The target is a nucleotidyltransferase family protein from the Terrabacteria group: MDVEKKLSVLSKIGKALNENNIVWAVGGSLLLYLKGKADVFQDIDIMAMEDHIKELKKILQQYGDLELPNPNVRYKTRHFLEFTIDEVDVDVMAGFVIIHKGKEYDCSLHPESITEHLLINDVYIPLQSLTEWRRYYALMGRTEKVEMIDR

The starting binder is a nanobody, numbered sequentially rather than by an antibody scheme: QVQLVESGGGVVQTGDSLMLSCTVSGHPFSLYSMGWFRQTPRKQREFVAAISPSGILQIYGNSVKGRFTVSRDNAKNMVYLRMNSLKPEDTAVYFCAVNRRPGLLGTGPDNYAYWGQGTQVTVSS

A model of the two together, with the target as the first chain:
Amino acid sequence: MDVEKKLSVLSKIGKALNENNIVWAVGGSLLLYLKGKADVFQDIDIMAMEDHIKELKKILQQYGDLELPNPNVRYKTRHFLEFTIDEVDVDVMAGFVIIHKGKEYDCSLHPESITEHLLINDVYIPLQSLTEWRRYYALMGRTEKVEMIDR
Amino acid sequence: QVQLVESGGGVVQTGDSLMLSCTVSGHPFSLYSMGWFRQTPRKQREFVAAISPSGILQIYGNSVKGRFTVSRDNAKNMVYLRMNSLKPEDTAVYFCAVNRRPGLLGTGPDNYAYWGQGTQVTVSS
């Protein structure tokens, strides 16, 4: 999938989320890609405020299909939505929770931590920080991702 | 062999507009994203703008707040940065850069392999 196509989908949904006052930010491998720490990303990974997730769901369903939940998989993250929009996979998390050595770590999005934006196709795209995601990847045991950030 | 030459810098007043140009030679320019960065003596290079190979997708840093426009002319191997409503905070050396691989698009200096020498922009109050 062409990066231009994926980022066009990001800007399209981002415009809709912004116009409806949804608090959200880009995370995961897309964040690393945009910050120059990764050469590839697959899905658009976004985080949203937990109390916005029902409205976010309605908004994004106008643009693409919500995937059915996998009944054999249990997530500690309180909301995990998977969309396909223009053939691009979009993952949305709210109430993000990481299990590390048997303990739960609440890594939910806080609006005050959103301090960086990019303007992509005239749409403001809020970003989570590399510092936050370094911590999240360390808790996940994703040492390869931690090393990518530290390079 | 690969050369990037910036031009168009200078001294302007707050509120003025300025257009920077960058000519790229010795490179298959049309296959690569281009970036603009700026640097002051106290800081690392700050991302200003990036533009995809086709020119369809543009990315801007937070500090330019829709005041700057990046564009490219692939027939002339040129990339441009139009800077409007300039502020003293925009005073810096401005660099153009070529992304290190085809198909990459990003905002970090580590994304870019070839850099120009820079052009000074000074915005007086």

The site joins the target's helical residues around Glu4 and Leu34, a loop carrying Asp39, and a strand beginning at His117. The binder's CDR2 and neighbouring framework lie along that strand and reach Glu4, while CDR3 meets Tyr33, Leu34 and Asp39. All structures and effects described here are model predictions, untested by experiment.

Relative to the starting design, the swaps L104P and G108N are predicted to make a poorer binder. Originally, Leu104 rests against the target's Tyr33 and Asp39, and Gly108 skims its residues 34 to 36. The mutant has no reliable pose, so its contacts are unknown, though both swaps could restrict the CDR3 backbone.

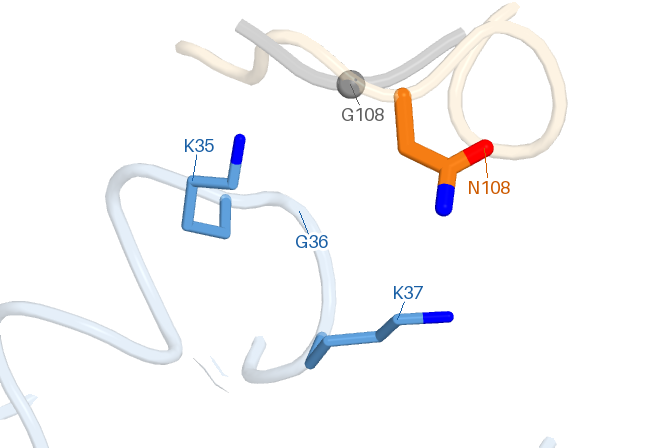
G108N beside the target's Lys35, Gly36 and Lys37, with the old side chain gray, the new one orange and target residues blue. Dashes in these pictures mark polar contacts in a single prediction; the description keeps to bonds found in a majority of the models.

The next mutant combines R101K and T107V, and is a much tighter binder in the model. Lys101 keeps arginine's salt bridge to the target's Asp39 and adds packing there. Val107 gives up threonine's side-chain hydrogen bond to the target's Leu34, but retains the backbone bond and packs against Leu118, a neighbour that may suit its nonpolar surface. The binder's Asp110 gains a salt bridge to Lys37, while its Gln58 loses a backbone bond to Asn121. Neither swap can be credited alone, and both are carried forward.

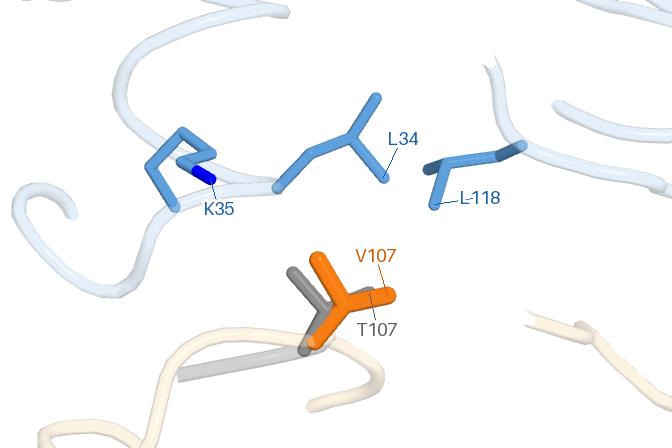
T107V with the target's Leu34, Lys35 and Leu118.

The modelled complex suggests that S52H with S54N greatly loosens binding compared with the best design so far. In CDR2, Ser52 hydrogen-bonds to the target's Glu4, which Ser54 only grazes. Larger side chains may crowd this spot, but no dependable pose emerges to show it.

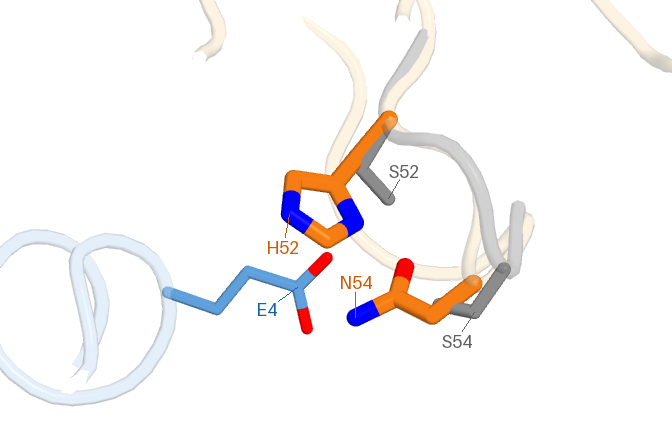
S52H and S54N near the target's Glu4, with the mutant laid onto the earlier design's pose.

Consider V107Y. Its predicted affinity is far lower than that of the best design so far. Tyrosine keeps valine's contacts, extends its packing to the target's Leu34, Lys35, Glu116 and Leu127, and hydrogen-bonds to Lys35 and Glu116. These additions do not explain the loss; perhaps accommodating the ring strains the loop.

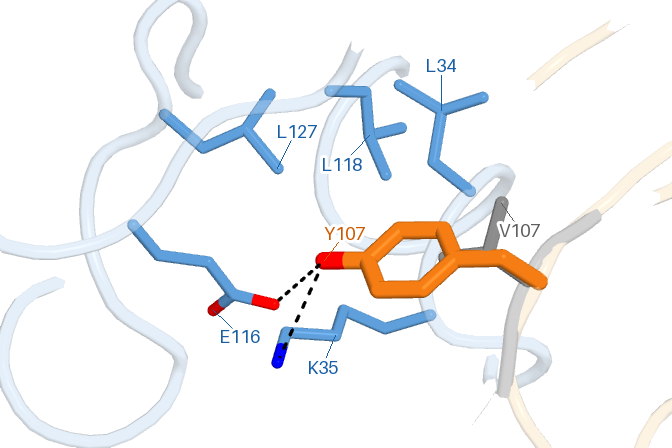
V107Y among the target's Leu34, Lys35, Glu116, Leu118 and Leu127.

For predicted binding, S52I with G103D is very harmful. Ile52 still touches the target's Glu4 but has no hydroxyl to bond with it. Asp103 brushes Tyr33 on the target, as glycine did, and brings negative charge toward an already acidic site. Either change could be responsible.

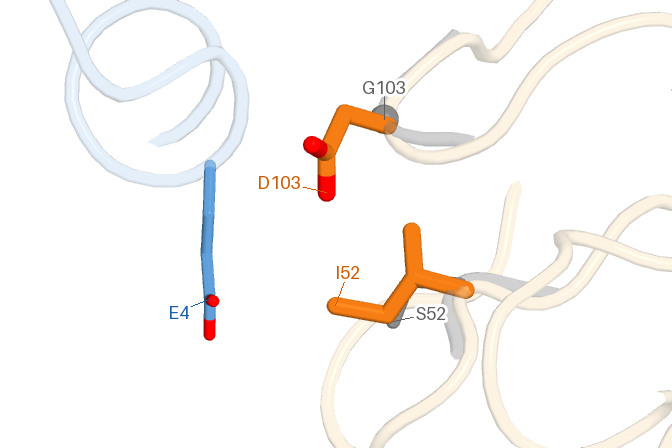
S52I and G103D, with the target's Glu4.

The R100Y mutant is likely to bind far less avidly than the best design so far. Arginine's salt bridge to the target's Asp39 becomes a hydrogen bond from tyrosine. A neutral hydroxyl is probably a poor substitute for a positive charge beside this carboxylate.

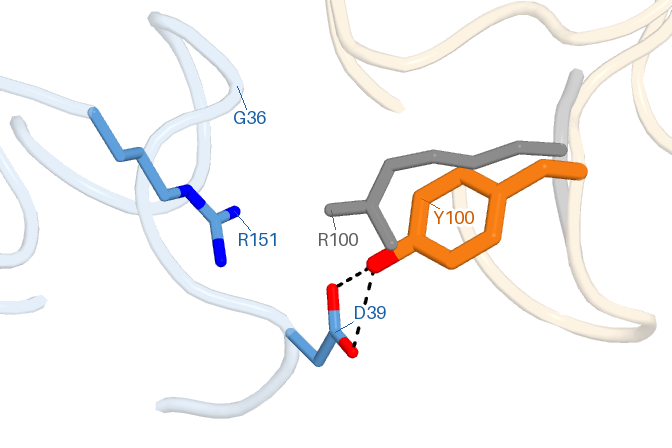
R100Y with the target's Gly36, Asp39 and Arg151.

Against the same best design, G106M makes a much poorer binder in the prediction. Glycine hardly touches the target, whereas methionine packs against its Tyr33, Gly36 and Asp39. However, the binder's Leu104 loses Tyr33, and its Asp110 loses the salt bridge to Lys37. The added bulk seems to displace the rest of CDR3.

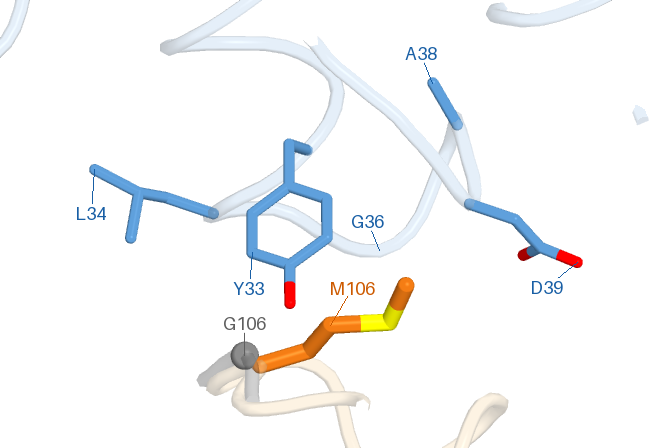
G106M with the target's Tyr33, Leu34, Gly36, Ala38 and Asp39.

With L104V, the computed result is a far looser binder. Valine keeps leucine's contact with the target's Tyr33 but no longer reaches Asp39. That modest change may not be the cause, since valine also branches close to the backbone and could constrain the loop.

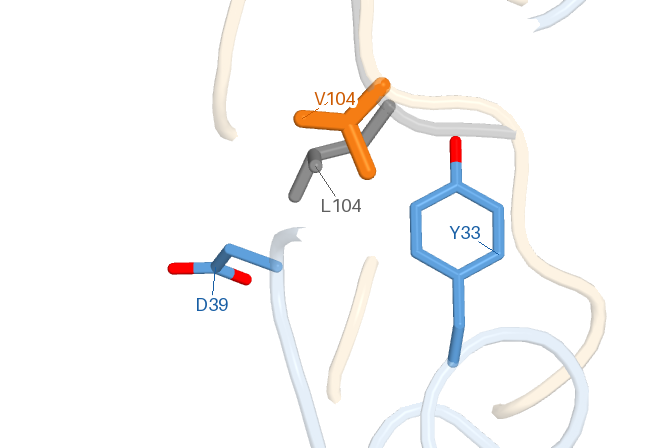
L104V with the target's Tyr33 and Asp39.

Modelling suggests that S54R together with G106L sharply weakens binding. Both replace small residues at the fringe of contact, Ser54 by the target's Glu4 and Gly106 by its Tyr33 and Leu34. No trustworthy pose is found. Crowding at 106 would agree with the methionine mutant, but the arginine may also contribute.

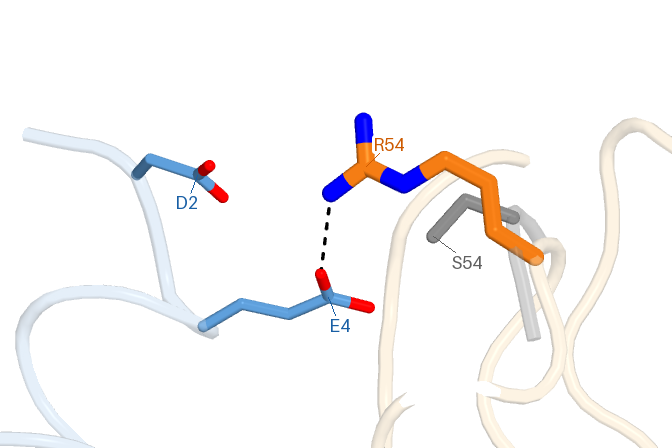
S54R near the target's Asp2 and Glu4.

Next comes K101E, which lowers the expected affinity greatly. Lysine's salt bridge and packing with the target's Asp39 give way to two negative charges close together. Repulsion is the likely cause, and new hydrogen bonds from the binder's Gln58 and Asn62 to the target's strand region do not compensate.

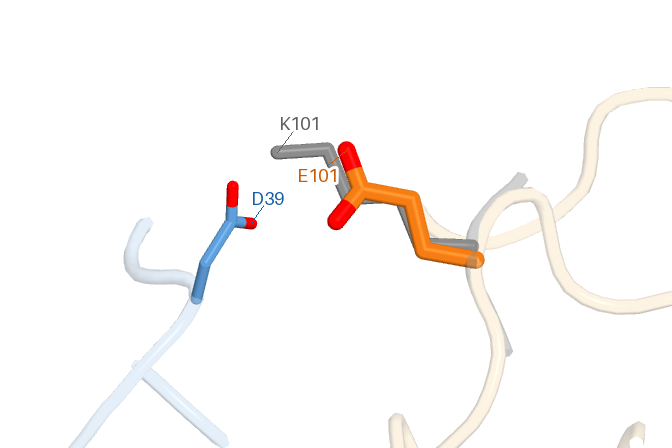
K101E beside the target's Asp39.

The pairing of I56Y and R100H is predicted to be harmful. Position 56 stays peripheral, exchanging a faint contact with the target's Asn121 for faint ones with Glu4 and Ser8. Histidine, usually uncharged, offers the target's Asp39 a hydrogen bond in place of a salt bridge. This echoes R100Y, although the two swaps cannot be separated.

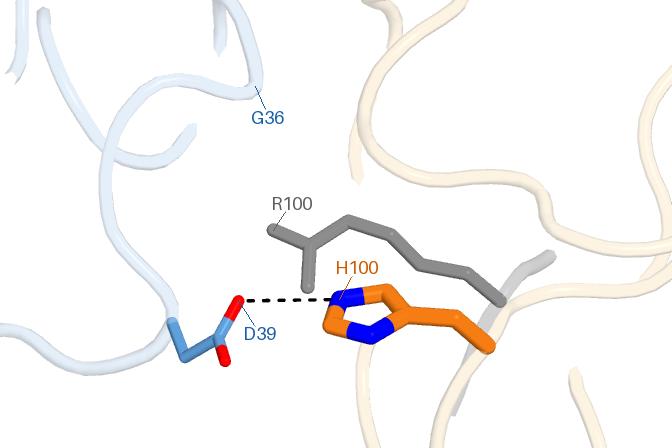
R100H with the target's Gly36 and Asp39.

The mutant carrying S52T and R100K is expected to bind much less avidly than the best design so far. Thr52 preserves the hydrogen bond and packing with the target's Glu4, and Lys100 preserves the salt bridge to Asp39. The contacts leave the loss unexplained, so side-chain shape may matter at one position or both.

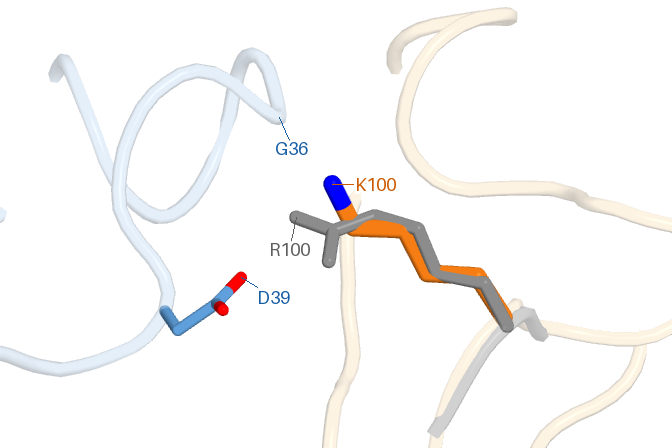
R100K with the target's Gly36 and Asp39.

Relative to the best design so far, I56D and L104G are predicted to make a better binder. The local contacts do not explain this: Asp56 sits near the like-charged Glu4 of the target, Gly104 gives up leucine's packing on Tyr33 and Asp39, and the binder's Lys101 loses its salt bridge. Elsewhere, the binder's Leu105 gains packing on Val3, while its Leu57 and Gln58 engage Asn121. Glycine may let CDR3 settle in a way that valine and proline cannot, though its effect is not isolated. Both swaps are kept.

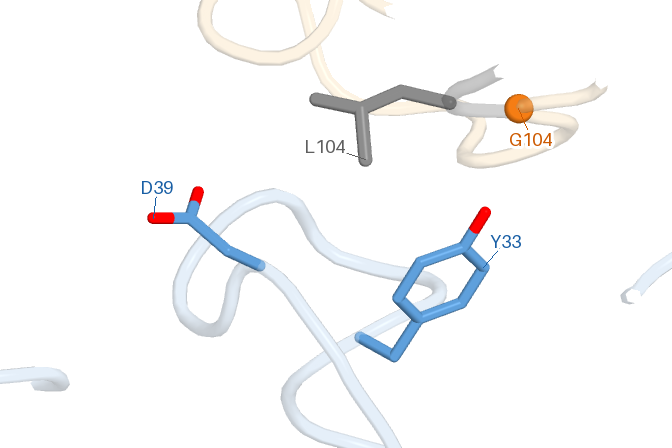
L104G with the target's Tyr33 and Asp39.

Added to this design, Q58T gives a tighter binder in the model. Threonine retains glutamine's backbone-to-backbone hydrogen bond with the target's Asn121 and gains a further backbone-mediated bond to that residue. Its preference for extended conformations may steady CDR2 against the target's strand. The swap is carried forward.

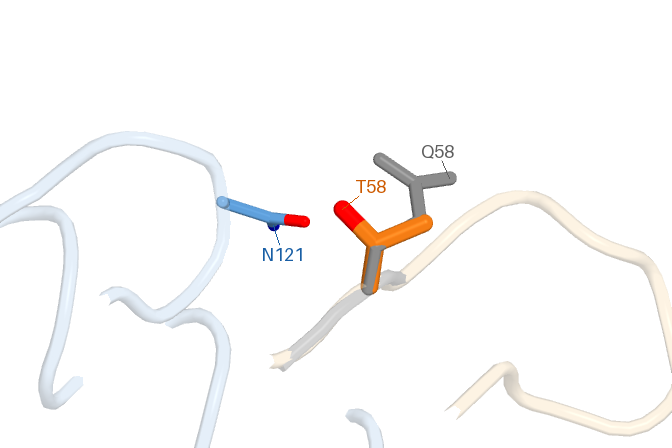
Q58T with the target's Asn121.

The calculations suggest that L105W greatly loosens binding. Leucine nestles against the target's Val3, Glu4 and Leu7 while its backbone bonds to Tyr33. With tryptophan there is no credible pose, plausibly because the ring is too large for this niche.

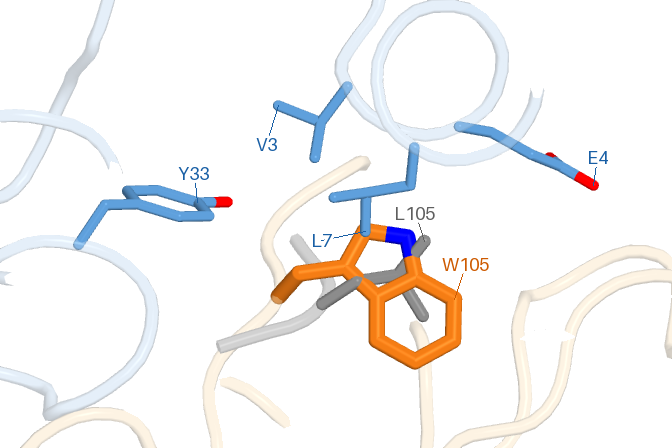
L105W with the target's Val3, Glu4, Leu7 and Tyr33.

Consider S54K with G103I. Predicted affinity falls far below that of the best design so far. Lys54 finds no lasting contact, while Ile103 presses on the target's Glu4, where glycine had only skimmed Val3. The binder's Leu57 loses its packing on Glu4, Ile120 and Asn121, suggesting that one or both larger side chains push CDR2 away.

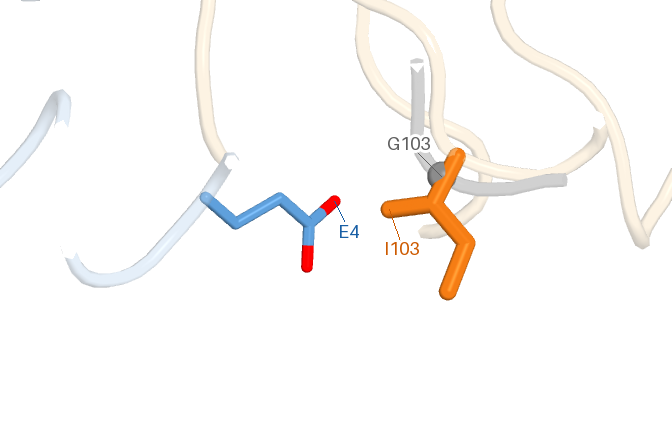
G103I beside the target's Glu4.

The best design overall carries I56D, Q58T, R101K, L104G and T107V, and is predicted to bind far better than the start, with a confidently modelled interface: QVQLVESGGGVVQTGDSLMLSCTVSGHPFSLYSMGWFRQTPRKQREFVAAISPSGDLTIYGNSVKGRFTVSRDNAKNMVYLRMNSLKPEDTAVYFCAVNRKPGGLGVGPDNYAYWGQGTQVTVSS

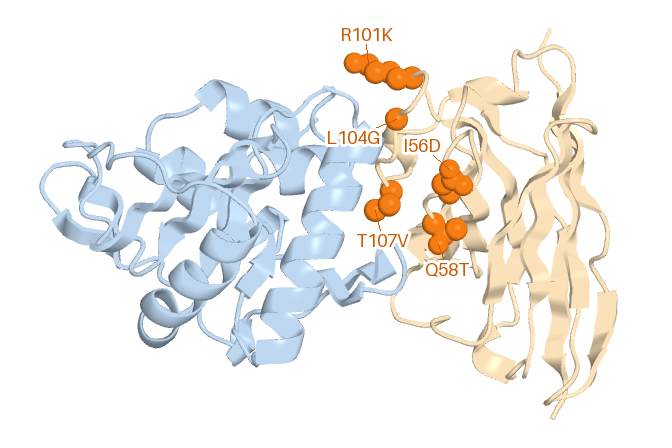
The final complex, with the target pale blue, the binder pale orange and side chains that differ from the start as orange spheres.

The predictions favor a binder that pairs its backbone with the target's Leu119 and Asn121 through Tyr60 and Thr58, and covers the target's Leu7, Leu118 and Ile120 with nonpolar side chains at 47, 57 and 59. In CDR3, they favor leucine at 105 against the target's first helix, compact valine at 107 with its backbone bonded to Leu34, and Asp110 opposite Lys37. Beside the target's Asp39 they favor lysine over an acid at 101. Arginine is also best retained at 100, although it makes no clear contact in the final model.

Small residues appear safest at 52, where serine bonds to the target's Glu4, and at 54, 103 and 108, though these were changed only in pairs. Glycine at 104 is favored in combination with Asp56. The predictions argue against valine at 104 and against added bulk at 105, 106 and 107, even where a larger side chain makes more contacts.